# Tuning a nanobody against a Thermus DUF433 domain-containing protein

Target sequence: MVLTERIPLVADEAGGLRVEGTRVYLEDLLDAYEGGLSPEEMVLAYPSLSLADVYAVLAWALRHPEEVAAYRERAKRAAQEAEERARVHFPKALLARLGRA

Starting nanobody (VHH, 125 residues): EVQLVESGGGLVQPGGSLRLSCAASGVDVDDYITGWFRQAPGKGREFVATHRTTDDGDRTNYADSVKGRFTISRDNAGNSVYLQMNSLRAEDTAVYYCLFIERDPYTGAPIRSYWGQGTQVTVSS

Predicted complex (target, then binder):
Amino acid sequence: MVLTERIPLVADEAGGLRVEGTRVYLEDLLDAYEGGLSPEEMVLAYPSLSLADVYAVLAWALRHPEEVAAYRERAKRAAQEAEERARVHFPKALLARLGRA
Amino acid sequence: EVQLVESGGGLVQPGGSLRLSCAASGVDVDDYITGWFRQAPGKGREFVATHRTTDDGDRTNYADSVKGRFTISRDNAGNSVYLQMNSLRAEDTAVYYCLFIERDPYTGAPIRSYWGQGTQVTVSS
Repeated sequence: MVLTERIPLVADEAGGLRVEGTRVYLEDLLDAYEGGLSPEEMVLAYPSLSLADVYAVLAWALRHPEEVAAYRERAKRAAQEAEERARVHFPKALLARLGRA
Repeated sequence: EVQLVESGGGLVQPGGSLRLSCAASGVDVDDYITGWFRQAPGKGREFVATHRTTDDGDRTNYADSVKGRFTISRDNAGNSVYLQMNSLRAEDTAVYYCLFIERDPYTGAPIRSYWGQGTQVTVSS
């Protein structure tokens, strides 16, 4: 019998993976891990996290390096696309607000 | 180079108060998420409190075991972080470490940490 446990990651509408019950993304934890932070230090930076959830997410990530790499690439591309849309939209809206007379 | 020096520890009776200080050099404290951990003999490190940056509204968070008794604060002019500890209990006995977390300037993500050497707090009758 193999013991199983759900990894506490949930997808948002854009495909980003958040730690369940928080606004902390998988890439946030991965960035911290690559920077040398321990799970305890991550809880300092993100106090909404439970230590158990941080350990669970990192353990999953260590076992799934190809999925992590694919996720990081998708998240990077999605962030670039969102920034591009916001830049185009916000300058026009801002100019309309400032120029409304 | 980042240097953090804790001070203000000591021996105190239960119910007493202490104020810990963490003086920083090589950095501006308002650029870092700051906080305190503690470690009692034979135990792992335990989160105590955190103070976020001005960009993040100077929000603070506390471990449940210290809520209502401990207060973290930051003094940008003095480049220091403080932990006011009131109503101290024997179980608060530990070495207290201040901790600064560097954030990526564009994403805000934590990327590195820096620890002080620690200061001893002993709560004993």

The site on this DUF433 protein combined helical residues (Ala32, Gly35, Glu40, Glu41, Val43, Leu44, Ala45 and Leu51) with loop residues (Leu37, Tyr46 and Pro47), placing two acidic side chains beside a largely hydrophobic patch. All structures and binding changes here were computed, not observed in an experiment.

A script chose the changes, making each candidate from the best design so far. Numbering runs sequentially along each chain and follows no antibody scheme. The starting nanobody could not be placed on the target with any confidence.

## CDR2 and CDR3 along the target helix

The p.Thr50Asn + p.Ile101Val + p.Ile111Val variant was predicted to leave the nanobody better able to bind the target, and it became the best design so far. A defined binding mode now emerged. In CDR2, Asn50 rested against target Leu44 and hydrogen-bonded to its backbone. In CDR3, Val101 lay against target Glu41 and Leu44, while Val111 only grazed target Gly35 and Leu37. An amide suits an exposed backbone group, and valine offers compact hydrophobic surface, but this comparison could not divide the credit.

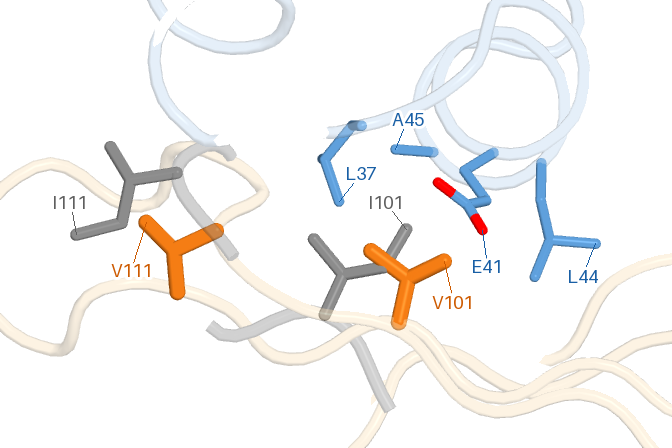
The p.Ile101Val + p.Ile111Val changes, with old side chains in gray, new ones in orange, and target Leu37, Glu41, Leu44 and Ala45 in blue. In every panel, a dashed line is a polar contact in that particular model; the text goes by what most predictions agree on, which may be fewer bonds.

Introducing p.Arg52Gln + p.Leu99Met + p.Tyr106Phe lowered predicted binding, and the candidate was dropped. Binder Arg52 in CDR2 had hydrogen-bonded to the backbone of target Ala45. In CDR3, Leu99 had pressed against target Glu41 and Leu44, whereas Tyr106 had no consistent partner. The variant had no reliable placement, so its contacts were unknown. Glutamine may have been too short to reach the backbone, or flexible methionine a poorer fit than leucine.

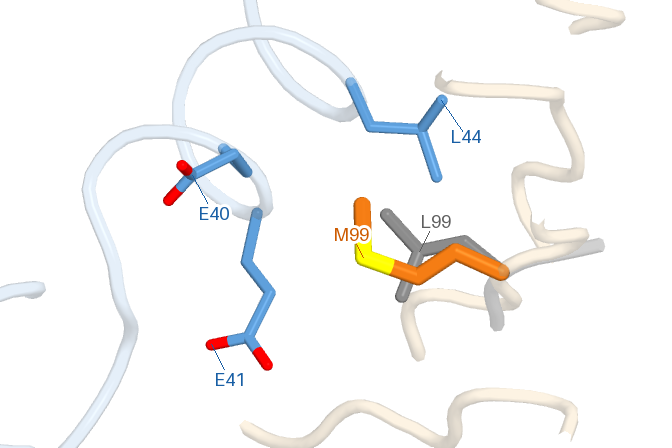
The p.Leu99Met change beside target Glu40, Glu41 and Leu44.

## CDR1 and the neighbouring loops

The set p.Ile33Arg + p.Leu99Ala + p.Val111Ile was computed to underperform the best design so far by a wide margin. Ile33 in CDR1 had covered target Leu44 and Ala45, with binder Leu99 also meeting that leucine. No dependable complex remained. Putting a charge against this nonpolar patch while trimming the binder's leucine to a methyl group could plausibly have undone the packing, though neither was tested alone.

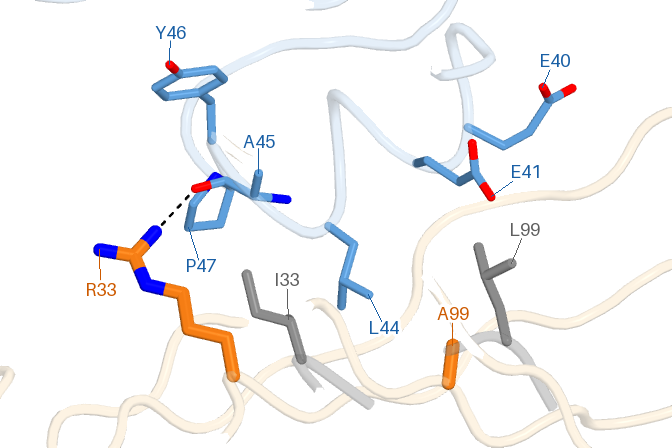
The p.Ile33Arg + p.Leu99Ala changes with target Glu40, Glu41 and Leu44 through Pro47.

After p.Gly35Trp + p.Tyr106Ile + p.Ser113Tyr, the binder showed a large loss in predicted affinity. Binder Gly35 in CDR1 had just brushed target Leu44, and Ser113 in CDR3 had sat against target Glu41 and hydrogen-bonded to it. Binder Tyr106 had made no lasting contact. The variant's position became uncertain, perhaps because two very small residues at the interface had given way to bulky aromatics.

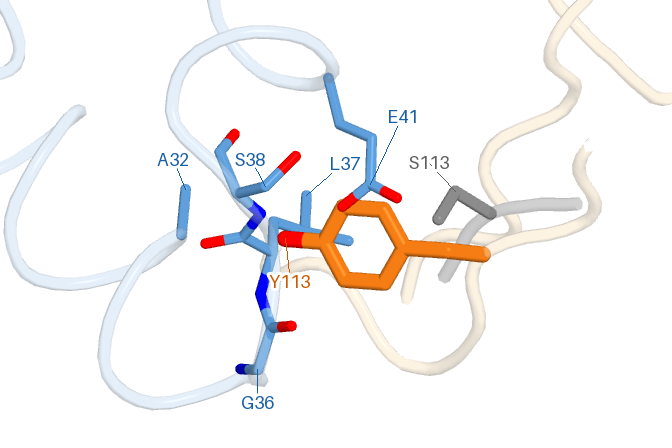
The p.Ser113Tyr change, overlaid on the earlier design's pose, near target Ala32, Leu37 and Glu41.

With p.Asp30Ser, the modelled association with the target seemed to hold. Neither aspartate nor serine at this CDR1 position engaged the target consistently, which probably explains why removing the charge mattered so little. With no clear gain, Asp30 stayed in the binder.

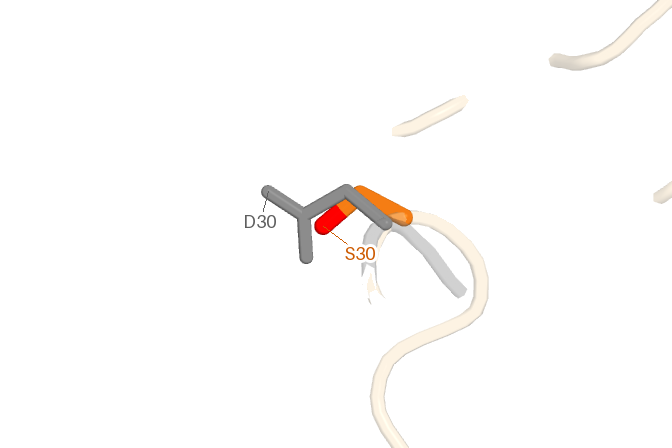
The p.Asp30Ser change, with no target residue near enough to be drawn.

The p.Ile33Trp + p.Arg52Val + p.Val101His variant was expected to be far less able to bind. It replaced the binder's aliphatic contacts around target Leu44 with larger rings, and it removed the arginine that had reached the backbone of target Ala45. A valine side chain cannot make that hydrogen bond. Crowding and the missing bond were both reasonable suspects, but there was no trustworthy structure to check them against.

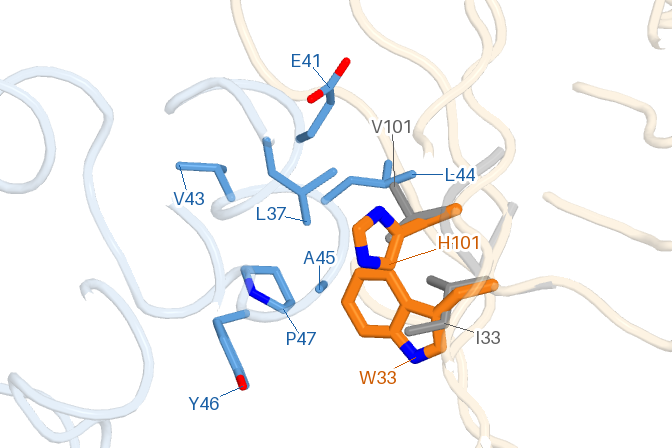
The p.Ile33Trp + p.Val101His changes, overlaid on the earlier design's pose, with target residues including Glu41, Leu44 and Ala45.

## Polar contacts at target Glu41 and Leu44

Introducing p.Ile33Val + p.Asn50Pro + p.Ser113Thr sharply lowered predicted binding. The original binder residues had met target Leu44 and Ala45, the Leu44 backbone, and Glu41, respectively, and the variant found no convincing orientation. Valine offers less packing surface than isoleucine, proline lacks asparagine's amide and can distort a strand, and threonine adds a branch close to the backbone. Any of these could have contributed.

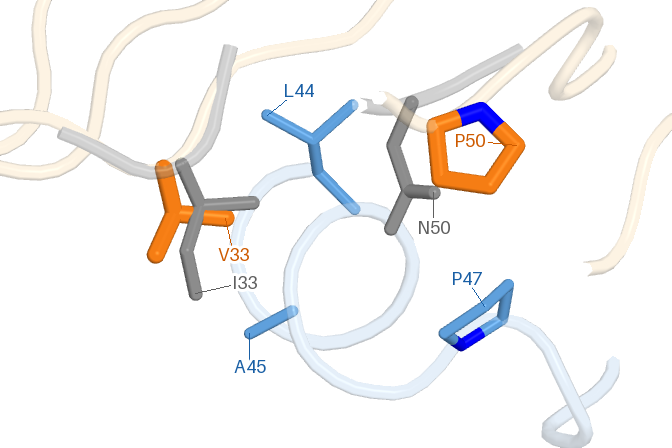
The p.Ile33Val + p.Asn50Pro changes, overlaid on the earlier design's pose, beside target Leu44, Ala45 and Pro47.

On its own, p.Ser113Thr fell far below the best design so far in the predictions. Threonine keeps the hydroxyl that binder Ser113 had offered to target Glu41, yet the complex could no longer be modelled with confidence. The likely lesson was steric: the extra methyl on the beta carbon either did not fit or disturbed the local backbone. This change could also have sufficed to sink the previous candidate.

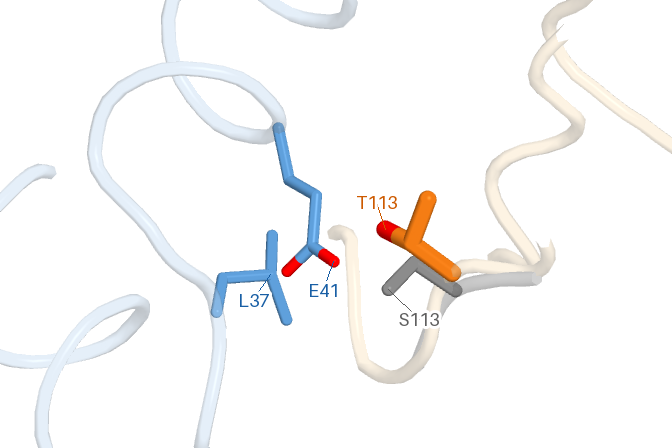
The p.Ser113Thr change next to target Leu37 and Glu41.

After p.Asn50Thr, the binder showed a loss in computed affinity. This reversion restored the starting CDR2 residue while keeping both CDR3 valines, and the well-defined binding mode disappeared. It therefore isolated a contribution from binder Asn50, presumably because its amide reached the backbone of target Leu44 where the shorter, branched threonine could not.

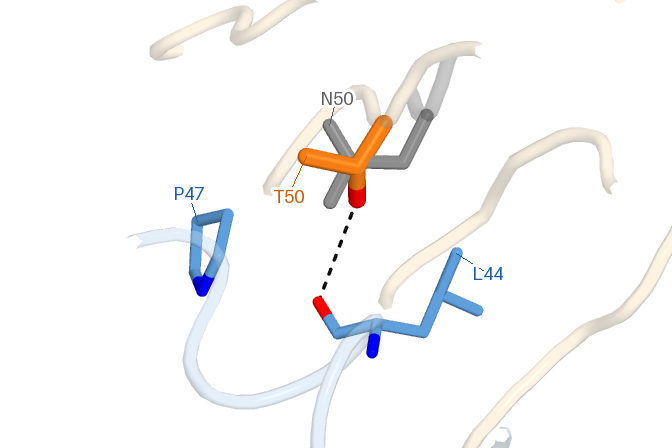
The p.Asn50Thr change beside target Leu44 and Pro47.

## CDR1 beside target Leu44

With p.Thr34Phe, the modelled association seemed to deteriorate. Binder Thr34 had made only glancing contact with target Leu44, and the phenylalanine variant could not be positioned reliably. A light contact does not necessarily mark a space waiting to be filled, and the ring may have displaced neighbouring binder residues such as Ile33.

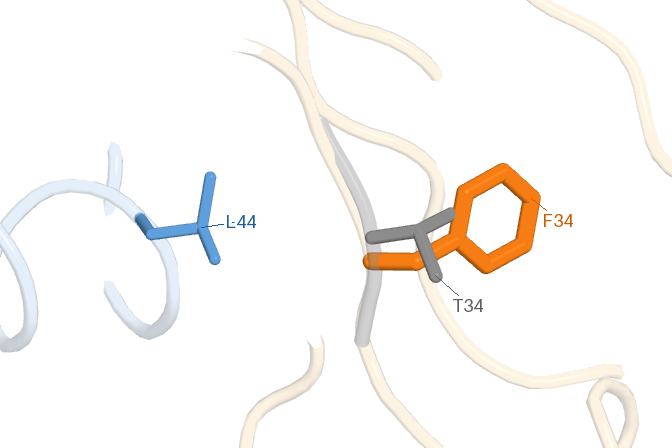
The p.Thr34Phe change near target Leu44.

The p.Thr34Trp variant was also predicted to be less able to bind. Again, the marginal contact with target Leu44 gave way to an uncertain complex. Two aromatics with the same outcome suggested that this position lacked room for a ring, or that threonine helped to shape CDR1. The binder kept Thr34.

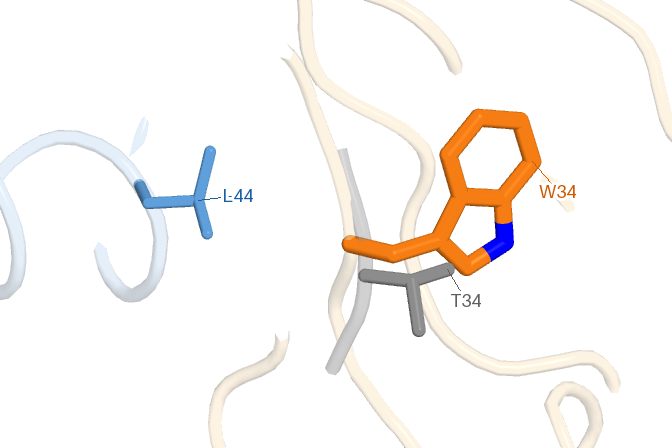
The p.Thr34Trp change near target Leu44.

## CDR3 across target Leu37 and Glu41

Introducing p.Pro110Leu + p.Ser113Val greatly lowered computed binding. Binder Pro110 had nestled against target Leu37, Ala45 and Tyr46, and binder Ser113 against target Glu41. No credible arrangement survived. Leucine is hydrophobic but lacks the ring with which proline restrains a loop, while valine has the same beta branching as threonine. Since position 113 might have explained the loss alone, the cost of replacing proline remained unknown.

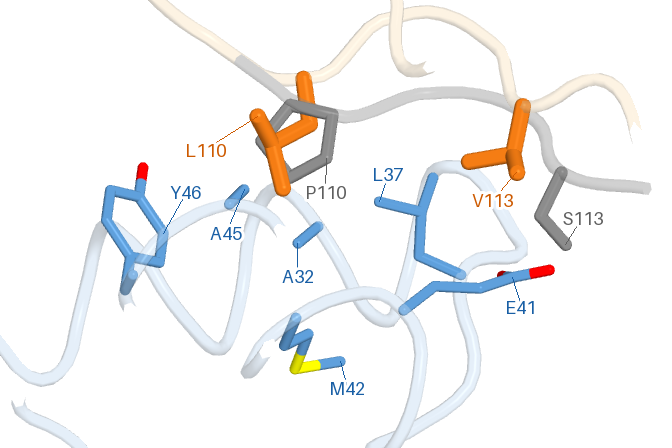
The p.Pro110Leu + p.Ser113Val changes with target residues including Leu37, Glu41, Ala45 and Tyr46.

The pair p.Gly35Gln + p.Leu99Tyr was predicted to trail the best design so far by a long way. Binder Gly35 had skimmed target Leu44, and binder Leu99 had fitted against target Glu41 and Leu44. Both replacements added bulk and polarity around the same target leucine. Overfilling was a plausible cause, although the variant's contacts could not be resolved.

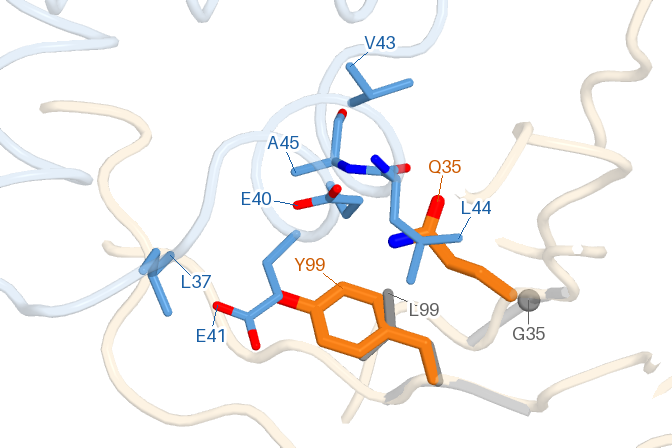
The p.Gly35Gln + p.Leu99Tyr changes, overlaid on the earlier design's pose, with target residues including Glu40, Glu41 and Leu44.

After p.Arg103Lys + p.Arg112Ser, the binder showed a gain in predicted affinity, and this candidate became the best design so far. CDR3 position 103 had no persistent target contact as either arginine or lysine, and position 112 only brushed target Leu37 before and after. The contacts did not explain the gain, and neither change could be credited separately.

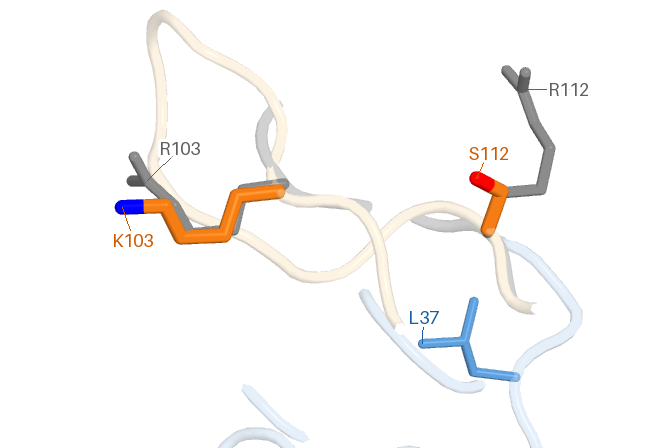
The p.Arg103Lys + p.Arg112Ser changes with target Leu37.

## Side chains facing target Ala45 and Glu41

With p.Arg52Leu, the computed association seemed to weaken, so the arginine stayed. Binder Arg52 had hydrogen-bonded to the backbone of target Ala45, whereas leucine made no regular contact at all. This single change supported a role for a long hydrogen-bond donor, consistent with the earlier candidates that carried glutamine or valine here.

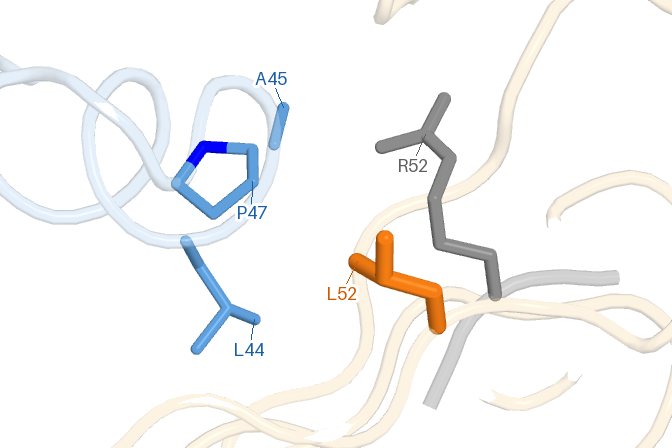
The p.Arg52Leu change near target Leu44, Ala45 and Pro47.

The p.Ser113Ala variant was predicted to leave the nanobody better able to bind, and the change was kept. Alanine still sat against target Glu41 but gave up serine's hydrogen bond. Elsewhere, binder Arg45 lost its salt bridge to target Glu40, so the contacts alone did not account for the gain. Taken with the threonine, valine and tyrosine candidates, the result suggested that small size mattered more here than a hydroxyl, whose bond may not have repaid the cost of shedding water.

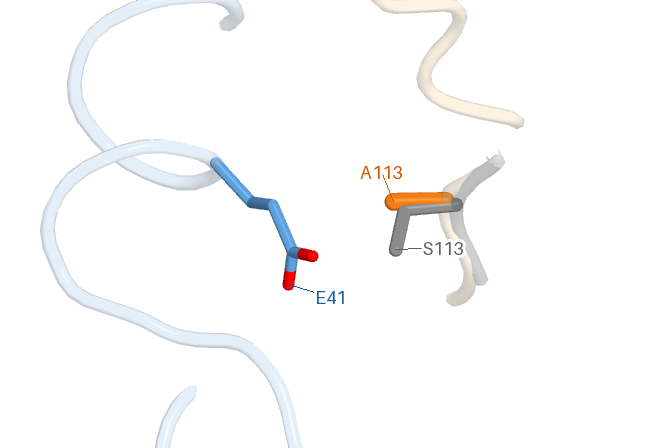
The p.Ser113Ala change against target Glu41.

## The whole interface

The best design overall carried p.Thr50Asn + p.Ile101Val + p.Arg103Lys + p.Ile111Val + p.Arg112Ser + p.Ser113Ala. It was predicted to bind far better than the start, with a confidently modelled interface.

Final sequence: EVQLVESGGGLVQPGGSLRLSCAASGVDVDDYITGWFRQAPGKGREFVANHRTTDDGDRTNYADSVKGRFTISRDNAGNSVYLQMNSLRAEDTAVYYCLFVEKDPYTGAPVSAYWGQGTQVTVSS

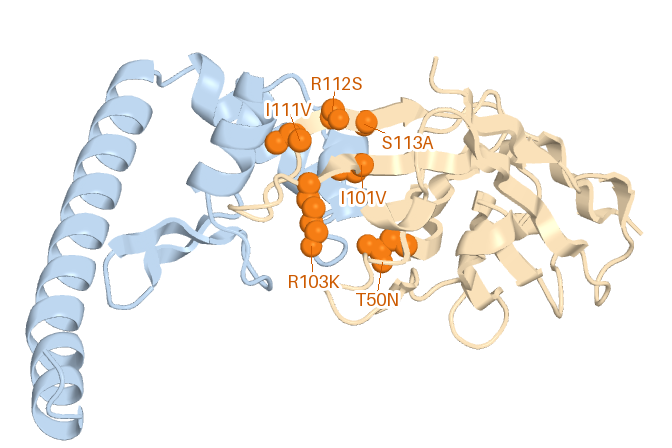
The final complex, with the target in pale blue, the binder in pale orange, and side chains that differ from the start as orange spheres.

The predictions favored a binder that surrounded target Leu44 and its neighbours with moderately sized hydrophobic side chains at Ile33, Leu99 and Val101, with Pro110 covering target Leu37, Ala45 and Tyr46. The framework, which was never varied, extended this surface. Binder Phe37 and Phe47 both met target Val43 and Leu44, binder Arg45 lay against target Glu40, and binder Asn61 against target Pro47. Binder Trp115 contacted both target glutamates and hydrogen-bonded to Glu41.

Single changes gave the firmest guidance. They favored an amide at binder position 50 and a long donor at 52, both reaching the target backbone, and a small, unbranched residue at 113, with alanine the best of those tried. They argued against aromatics at 34 and beta branching at 113. Combined changes warned, less specifically, against charge or bulk at 33, large residues at 35, rings at 99 or 101, and shortening Leu99.